Side-chain replacements in a minibinder against a bacterial CaMKII association-domain protein

The target was a bacterial calcium/calmodulin-dependent protein kinase II association-domain domain-containing protein.

Target sequence: MRSKTFLGILGATATLALVTGCSSSTAAPPKQAPSKQDVAALFPAWNAALATGDADKVADLYAPDAVLLPTVSDKVRTTRADIVDYFKHFLENKPSGTIESEVISVLDQDSAINAGIYRFALTKDGKTQEVRARYTFVYELRDGKWLIVNHHSSAMPGKA

Starting binder: QYYYYYNGREFEELDQEYLQALERFLARAAREGMSRRERIAEVARIAERYDDRFFEYMERRRR

Co-folded model of the target and the binder:
Amino acid sequence: MRSKTFLGILGATATLALVTGCSSSTAAPPKQAPSKQDVAALFPAWNAALATGDADKVADLYAPDAVLLPTVSDKVRTTRADIVDYFKHFLENKPSGTIESEVISVLDQDSAINAGIYRFALTKDGKTQEVRARYTFVYELRDGKWLIVNHHSSAMPGKA
Amino acid sequence: QYYYYYNGREFEELDQEYLQALERFLARAAREGMSRRERIAEVARIAERYDDRFFEYMERRRR
Repeated sequence: MRSKTFLGILGATATLALVTGCSSSTAAPPKQAPSKQDVAALFPAWNAALATGDADKVADLYAPDAVLLPTVSDKVRTTRADIVDYFKHFLENKPSGTIESEVISVLDQDSAINAGIYRFALTKDGKTQEVRARYTFVYELRDGKWLIVNHHSSAMPGKA
Repeated sequence: QYYYYYNGREFEELDQEYLQALERFLARAAREGMSRRERIAEVARIAERYDDRFFEYMERRRR
């Protein structure tokens, strides 16, 4: 039984909460640390950006000072241009990711870590392959948005 | 450009050791109030350590 028990009482206790909710549109940081569920939700958003096939949309989820450390790479990526370049090549494989195991640690109100193992379905020339990797995402809240400030990824064998 | 697919119980064991190392470290880091930079550096070091063990294991299986 699905319940929409949120009260649809219109015009009842519309207290002054609506009036006091009109704080300036300045981006205020959250006063409470995120839940582990809030942090976990950042991966599906990143994975959806991959599905667009647009390297700039993926890079938009990274902070300007983010560091990307891919395991099978000849360089560490420390600029937006380098991160975009990495994803231009990675997205050629039409990657689709799934978390296998995650360990989430909320560091403070403005930062968190999600580390663990994910896998990607990669498709090239009509063939789909699976790659498993150890990952670390470090997130920071920047101007009301959770951005990746550090991303380490290392490919490892997975089940075919 | 090197993506590998393997079946192996040994990789599941490395996965478990990695996840346990992460959990133990992050719990300790929280108890000690370790700085964000130290936590990031050590999480990266843990991942690198298990990458090294993975590649060592792969080389031994080829021999």

All structures and outcomes here were computed, and none was tested experimentally.

The first variant was E12F/V43I/D51T. In the starting binder, E12 had no stable partner, V43 rested against the target's T136, and D51 formed a salt bridge with the target's R134 and a hydrogen bond to its S154. The variant was inferior by the score and was dropped. No reliable binding arrangement emerged. Threonine cannot supply aspartate's charge, so losing the salt bridge was a plausible cause, though either of the other replacements could have contributed.

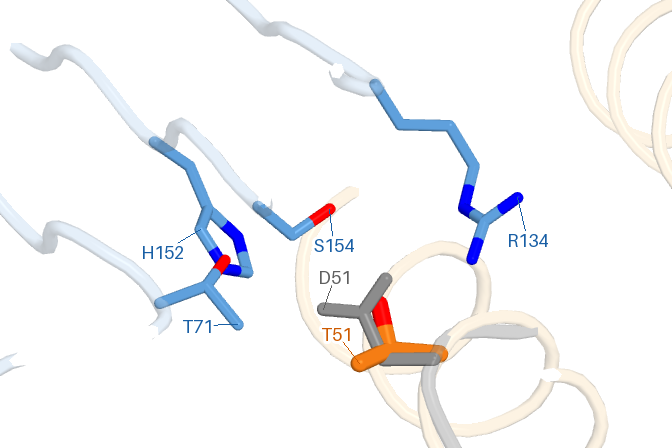
D51T is overlaid on the earlier pose near target T71, R134, H152 and S154, with the old side chain gray, the new one orange and target residues blue. Dashes in these pictures mark polar contacts in a single prediction; the text goes by what most predictions agree on, which may be fewer bonds.

A44F replaced an alanine in the binder's second helix that only grazed the target's H152. This variant was far superior by the score and became the current lead. The phenyl ring lay against the target's T136, V138, N150 and H152, and the binder shifted, its F54 leaving the target's M156. The ring probably filled space over the target's strands that a methyl group had left empty, burying more surface.

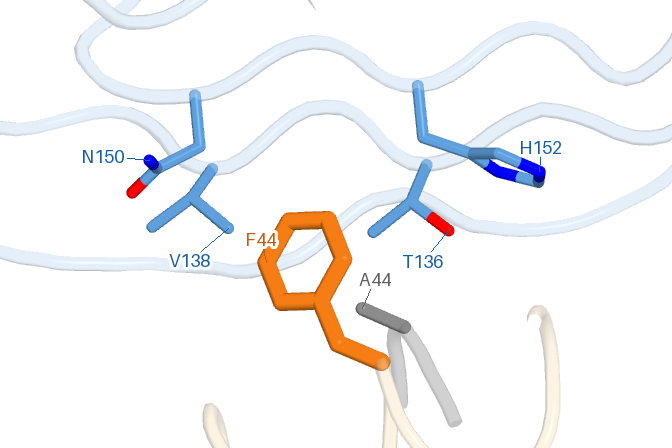
A44F is shown with target T136, V138, N150 and H152.

Y2N changed a tyrosine near the binder's N-terminus that had no lasting contact with the target. By the score it was about level with the current lead, and it was not kept. The asparagine found no partner either. The pose moved and the binder's R36 gained a hydrogen bond to the target's S111, with no evident benefit.

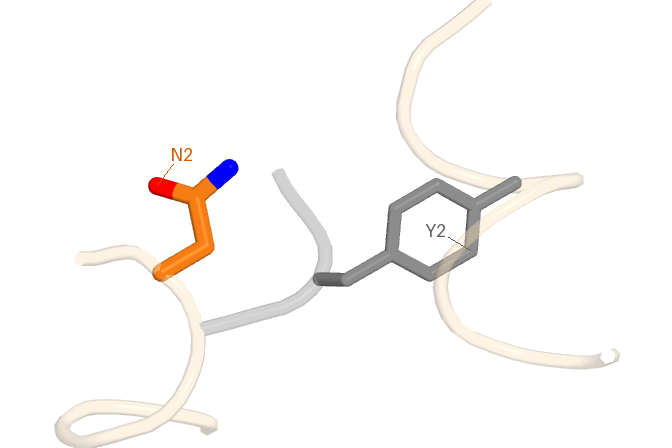
Y2N is shown with the old binder overlaid on the new pose and no target residue near enough to draw.

D52R reversed the charge of a second-helix residue that made no persistent target contact. The score was essentially unchanged, so the current lead stayed. The arginine also remained unengaged, suggesting that charge mattered little here, even right beside the binder's salt-bridging D51.

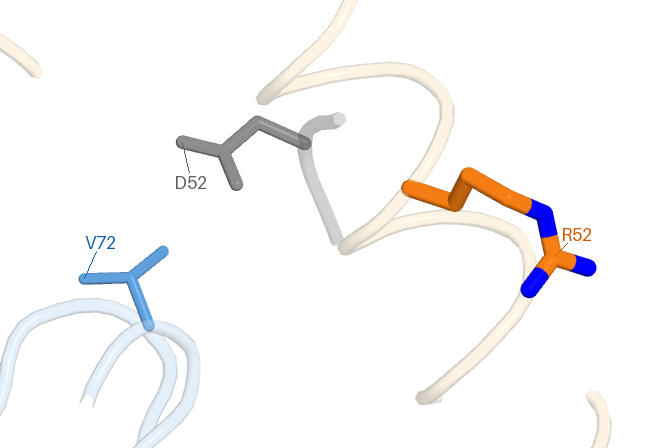
D52R is shown with target V72.

R39K exchanged one positive side chain for another where the binder's arginine leaned on the target's L107. The result was inferior by the score and was set aside. Lysine still touched L107, and the binder's R36 gained a hydrogen bond to the target's S111, so the contacts did not explain the decline. Arginine's broad, flat end may have covered the leucine better.

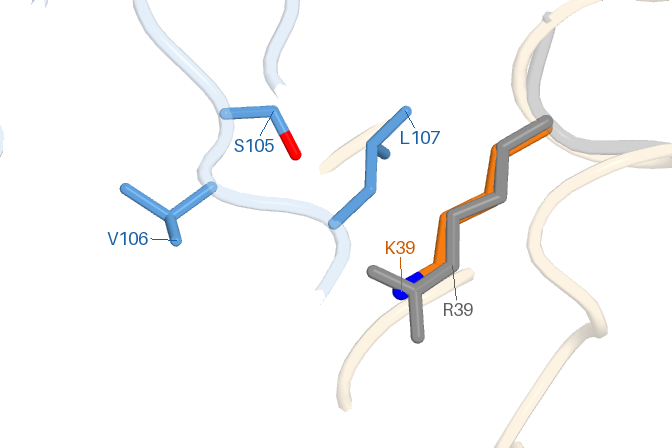
R39K is shown with target S105, V106 and L107.

Next came R36M/F54T. In the current lead, R36 touched the target's L107 and formed salt bridges with its D108 and E140, while F54 had no regular partner. The pair proved superior by the score and was carried forward with F44. In a shifted pose, M36 nestled against the target's L107, S111, I113 and V138, and T54 hydrogen-bonded to its R134. The binder's Y4 also reached the target's A133 and S154, and the binder's Y18 moved its hydrogen bond from the backbone of target Y135 to that of G116. Methionine suited a largely nonpolar patch and threonine turned an idle position into a polar contact, but either could have driven the gain.

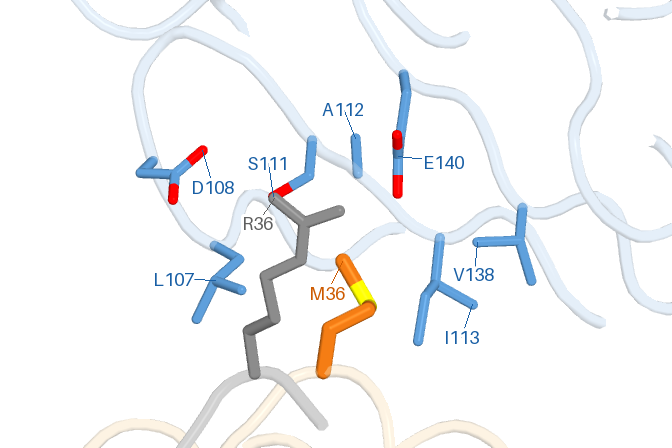
R36M is shown with target L107, D108, S111, I113, V138 and E140.

Y3N/Y6K removed two aromatic rings from the binder's N-terminal stretch. Y3 had lain against the target's V72, L122 and V131, and Y6 against its R132. The variant roughly tied with the current lead by the score and was not adopted. Neither new residue held a contact, and as the pose shifted, the binder's Y4 left the target's A133 and S154 while its T54 reached the target's P157. The N-terminal contacts therefore seemed dispensable, or at least easily offset.

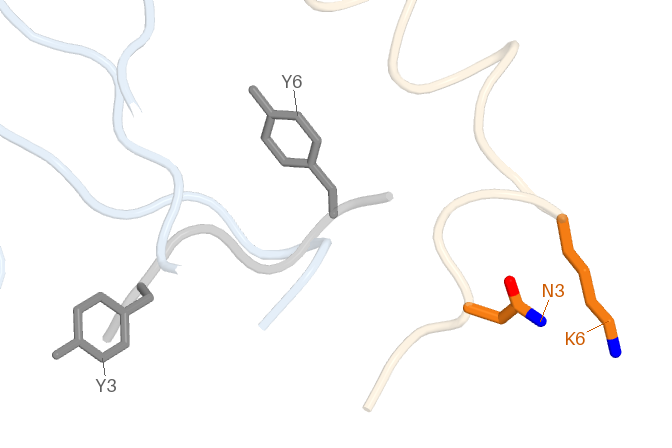
Y3N/Y6K is shown with the old binder overlaid on the new pose and no target residue within drawing range.

In Y6F/L22A/M34D, the binder's Y6 had touched the target's R132, L22 in the first helix had sat on the target's V103 and A115, and the loop residue M34 had no consistent contact. This combination was far inferior by the score and was discarded. The binder could not be placed with confidence. Since position 6 had just tolerated a more drastic change, suspicion fell on the other two. Alanine may have left a gap over the target's nonpolar residues, or aspartate may have disturbed the link between the binder's helices.

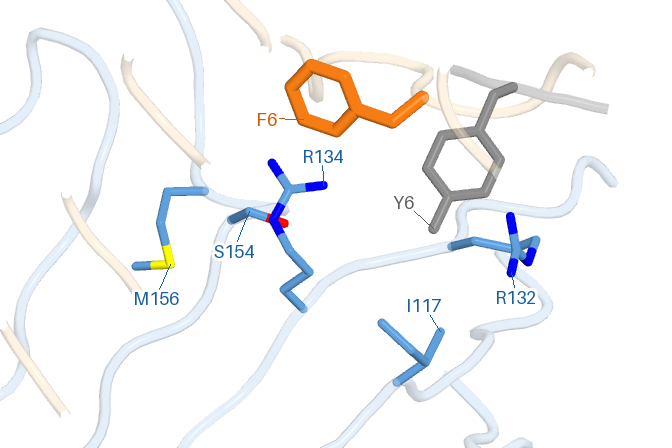
Y6F is shown with target I117, R132, R134, S154 and M156.

E23Q/M36K altered the binder's E23, which touched the target's V103, and M36, which covered the target's L107, S111, I113 and V138. The score hardly moved, and the current lead was retained. Q23 kept the V103 contact, apparently needing no charge for it. K36 still touched L107 but traded the remaining packing for a salt bridge with the target's D108 and a hydrogen bond to S111. In the shifted pose, the binder's I40 picked up L107 and I113, which may have helped compensate.

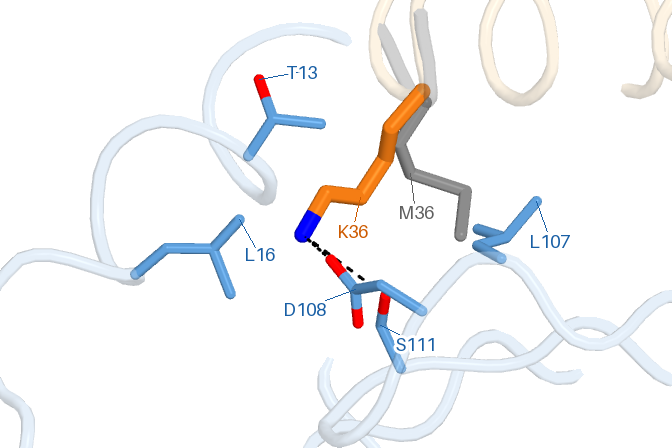
M36K is shown with the old binder overlaid on the new pose, near target L107, D108 and S111.

Y3N was then tried alone, removing the binder ring that lay on the target's V72, L122 and V131. It came out about even by the score and was not kept. N3 had no stable partner, the binder's Y4 again lost its contacts as the pose moved, and its T54 again reached the target's P157. The binder's D15 also lost a salt bridge with the target's R134. Tyrosine at position 3 evidently offered little net advantage.

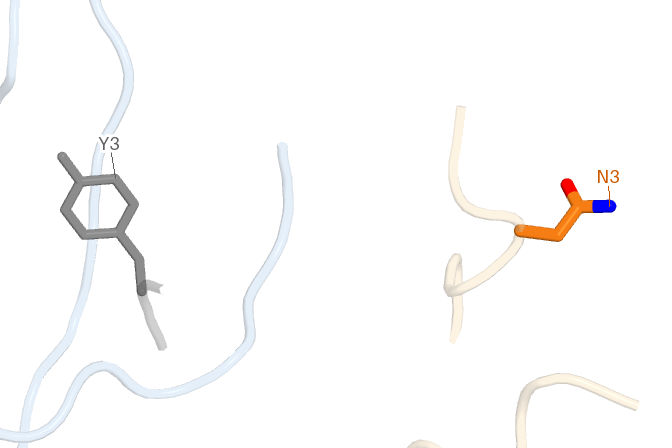
Y3N is shown with the old binder overlaid on the new pose, with no target residue close enough to appear.

Y18E/M58Y changed one residue in each helix. The binder's Y18 had pressed against the target's G116, I117 and R134 and hydrogen-bonded to the G116 backbone, whereas M58 only brushed the target's P157. By the score the variant was far inferior, and it was rejected. There was no dependable pose to inspect. Glutamate might have seemed a good partner for R134, but it lacks the ring's flat surface and reach. That loss was a likely cause, although added bulk at position 58 could also have interfered.

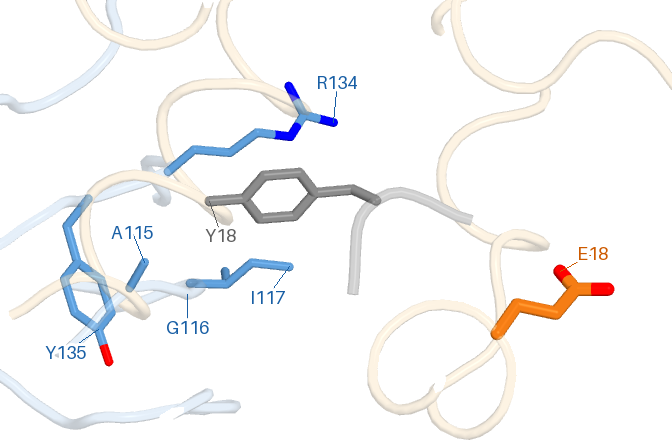
Y18E is overlaid on the earlier pose near target A115, G116, I117, R134 and Y135.

Y3R/Y18M replaced two binder tyrosines, Y3 on the target's V72, L122 and V131, and Y18 on its G116, I117 and R134. This pair was far inferior by the score, leaving the current lead in place. R3 merely grazed the target's P157. M18 kept only the R134 contact, without the backbone hydrogen bond or the packing against G116 and I117. Because Y3 had already proved expendable, the loss of Y18 was the likelier explanation, and a flexible nonpolar chain appeared to be a poor substitute for it.

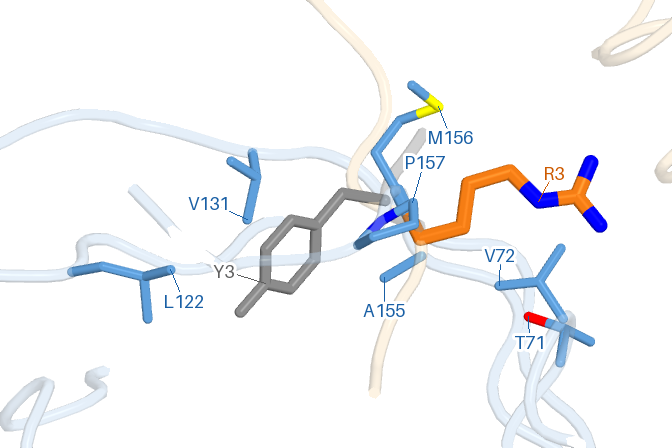
Y3R is shown with target V72, L122, V131 and P157.

T54Y put an aromatic ring where the binder's threonine had hydrogen-bonded to the target's R134. The variant was inferior by the score and went no further. Y54 lay against the target's P157 instead, and the salt bridge between binder D15 and target R134 also disappeared, along with the binder's Y4 contacts. A small polar residue seemed to fit beside R134 better than a large ring, consistent with the earlier gain when F54 was replaced.

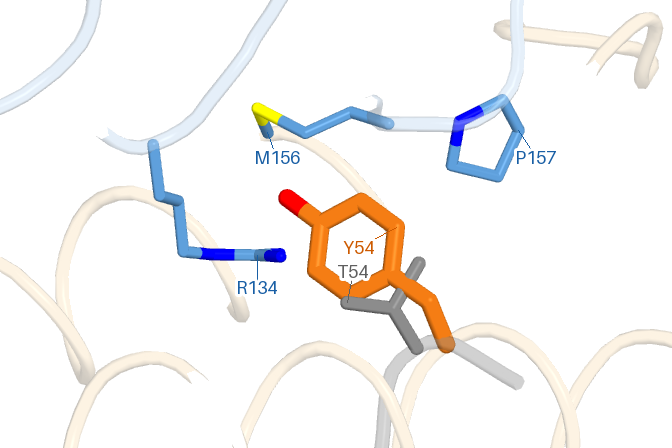
T54Y is shown with target R134, M156 and P157.

L26T/F44M involved the binder's L26, which rested on the target's S105, and F44, whose steady partner in the current lead was the target's H152. The outcome was far inferior by the score, and neither replacement was kept. Both new residues touched the same partners as before, although the pose shifted and the binder's Y4 lost its hold. Y4 had let go harmlessly in other variants, so the contacts did not account for the size of the drop. Methionine may have filled the space less well than a rigid ring, and threonine is both less hydrophobic and less helix-friendly than leucine.

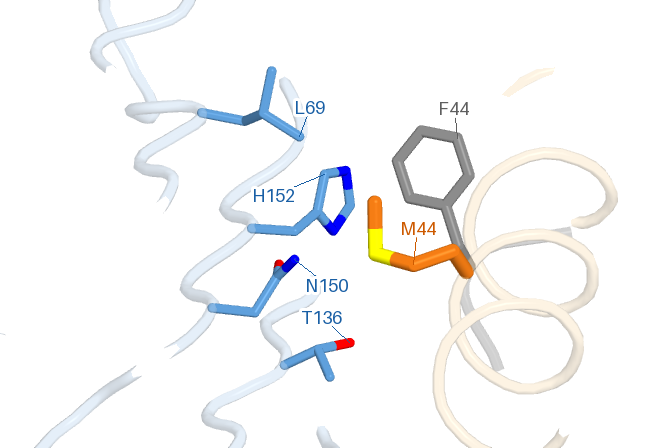
F44M is shown with target L69, T136, N150 and H152.

Q1N/Y3N/M58A changed both ends of the binder. Q1 had no lasting partner, Y3 lay on the target's V72, L122 and V131, and M58 skimmed its P157. The variant was superior by the score and became the current lead, with all three replacements kept. Neither asparagine engaged the target, but in the shifted pose both A58 and T54 of the binder sat against P157. Y3N alone had been neutral and had already brought T54 there, so the gain presumably required one of the other changes. Alanine may have let the helix settle closer to the proline, though it was never tested alone.

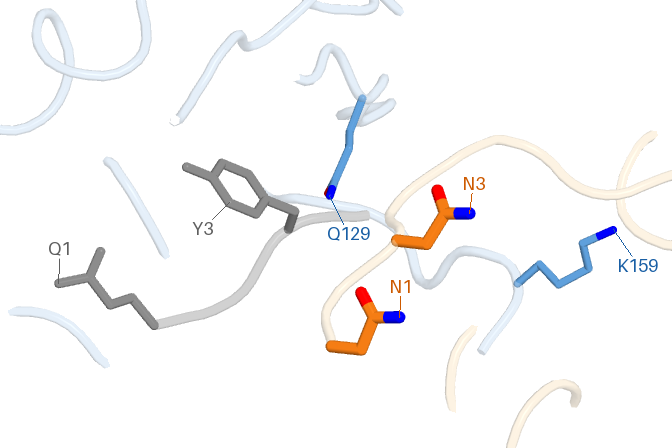
Y3N and Q1N are shown with the old binder overlaid on the new pose, near target Q129 and K159.

D15N/M36A/Y50Q followed. The binder's D15 had touched the target's I117 and formed salt bridges with its R132 and R134, and M36 had covered the patch around target L107. Binder Y50 had lain against R134 and hydrogen-bonded to it through the backbone. The score was comparable to that of the current lead, which stayed. N15 kept I117, hydrogen-bonded to R134 and reached the target's M156, while the binder's E12 took over the salt bridge with R132. Q50 preserved both interactions with R134, and A36 touched only L107. Neighboring residues apparently made up for some losses, and methionine at position 36 looked less essential than its contacts had suggested.

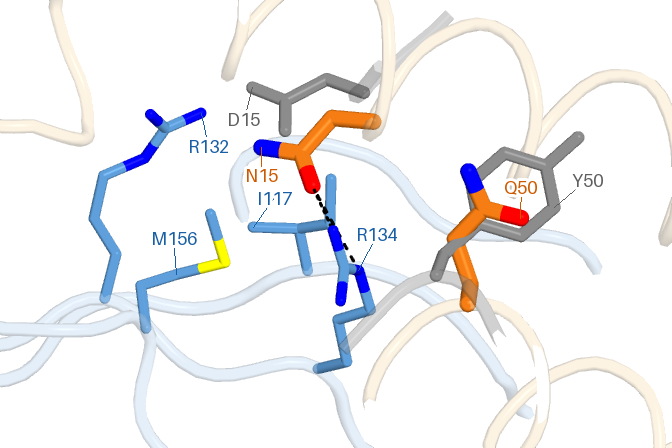
D15N and Y50Q are shown with target I117, R132, R134 and M156.

Y4V/L19I altered the binder's Y4, by then only skimming the target's G158, and L19, which touched the target's S101. It made no appreciable difference to the score and was not taken forward. V4 lightly brushed the target's G158 and K159, while I19 kept S101 and added the target's V103. Position 19 seemed to accept either aliphatic shape.

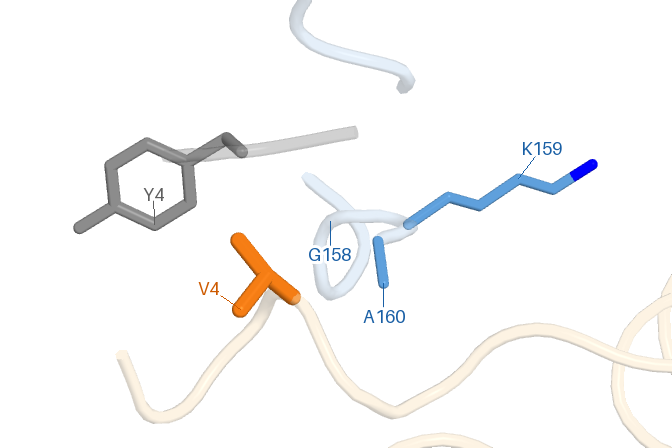
Y4V is shown with the old binder overlaid on the new pose, near target G158, K159 and A160.

L19I/L26F/M36K changed the binder residues lying on the target's S101, S105 and L107 patch, respectively. By the score it was on a par with the current lead, which again remained. I19 added the target's V103, F26 spread across its V103, S105 and I113, and K36 kept L107 and formed a salt bridge with its D108. Meanwhile the binder's Y18 lost its hydrogen bond and its F44 left the target's L69. Gains and losses may have canceled, so wider packing did not by itself mean a better design.

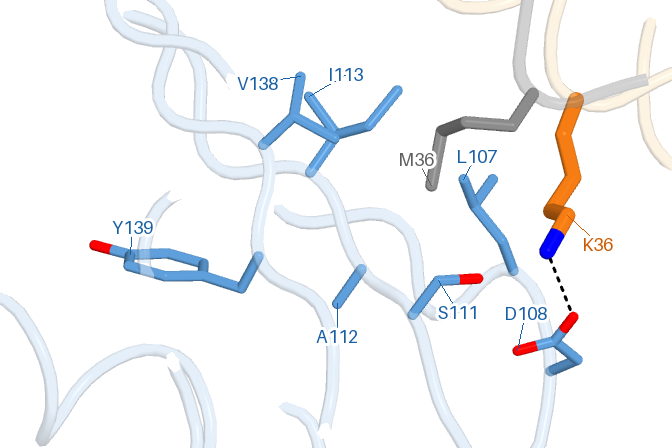
M36K is shown with target L107, D108, S111, I113 and V138.

Y18W/E23Q/Y50R replaced the binder's Y18, on the target's G116, I117 and R134, along with E23, on its V103, and Y50, on its R134. The variant was far inferior by the score and was not kept. No trustworthy pose was obtained. E23Q had been tolerated earlier, which pointed toward the other two replacements. Tryptophan is bulkier than tyrosine and lacks its hydroxyl, and arginine at position 50 would have put a positive charge next to R134.

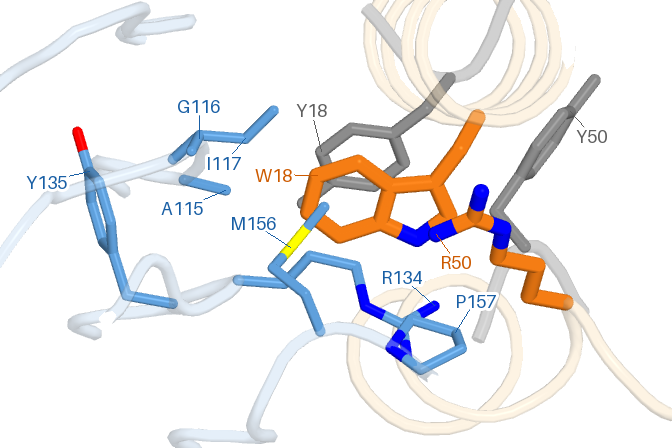
Y18W and Y50R are shown with target G116, I117, R134, Y135 and M156.

The best design overall carried Q1N/Y3N/R36M/A44F/F54T/M58A. It was far superior to the starting binder by the score, and its interface was predicted with confidence.

Final binder: NYNYYYNGREFEELDQEYLQALERFLARAAREGMSMRERIAEVFRIAERYDDRTFEYAERRRR

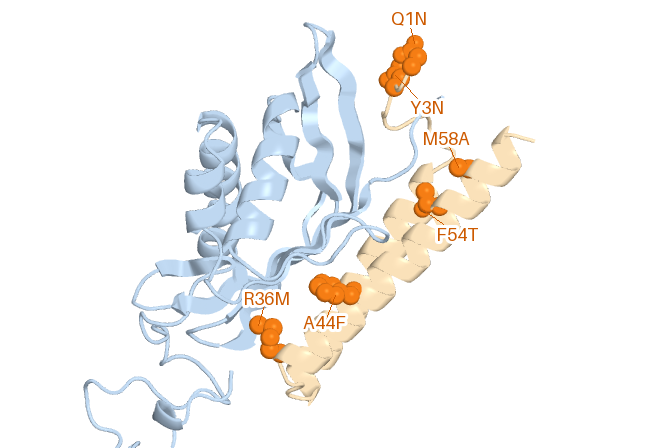
The whole final complex is shown with the target pale blue, the binder pale orange and the side chains that differ from the start as orange spheres.

The predictions favored two helices laid across the target's strands, with an aromatic side chain at binder position 44 reaching the target's L69, T136 and H152. Phenylalanine there gave the clearest single gain. They also favored tyrosine at binder position 18, against the target's G116, I117 and R134. Every variant that replaced it fared far worse, although each included other changes. Binder L22, L26, I40 and V43 supplied the surrounding nonpolar packing, where smaller residues at 22 and 26 looked risky, and arginine was preferred to lysine at 39.

Around the target's R132 and R134, the predictions favored acidic or neutral polar partners, namely binder D15 and D51 and a small hydrogen-bonding residue at 54. Alanine at 58 suited the approach to the target's P157. Binder positions 19, 23 and 36 were more forgiving, as were 52 and the N-terminal stretch. The changes to avoid, on this computed evidence, were losing the rings at 18 or 44 and putting a bulky ring at 54, and more tentatively removing the acid at 51 or placing a positive charge beside the target's R134.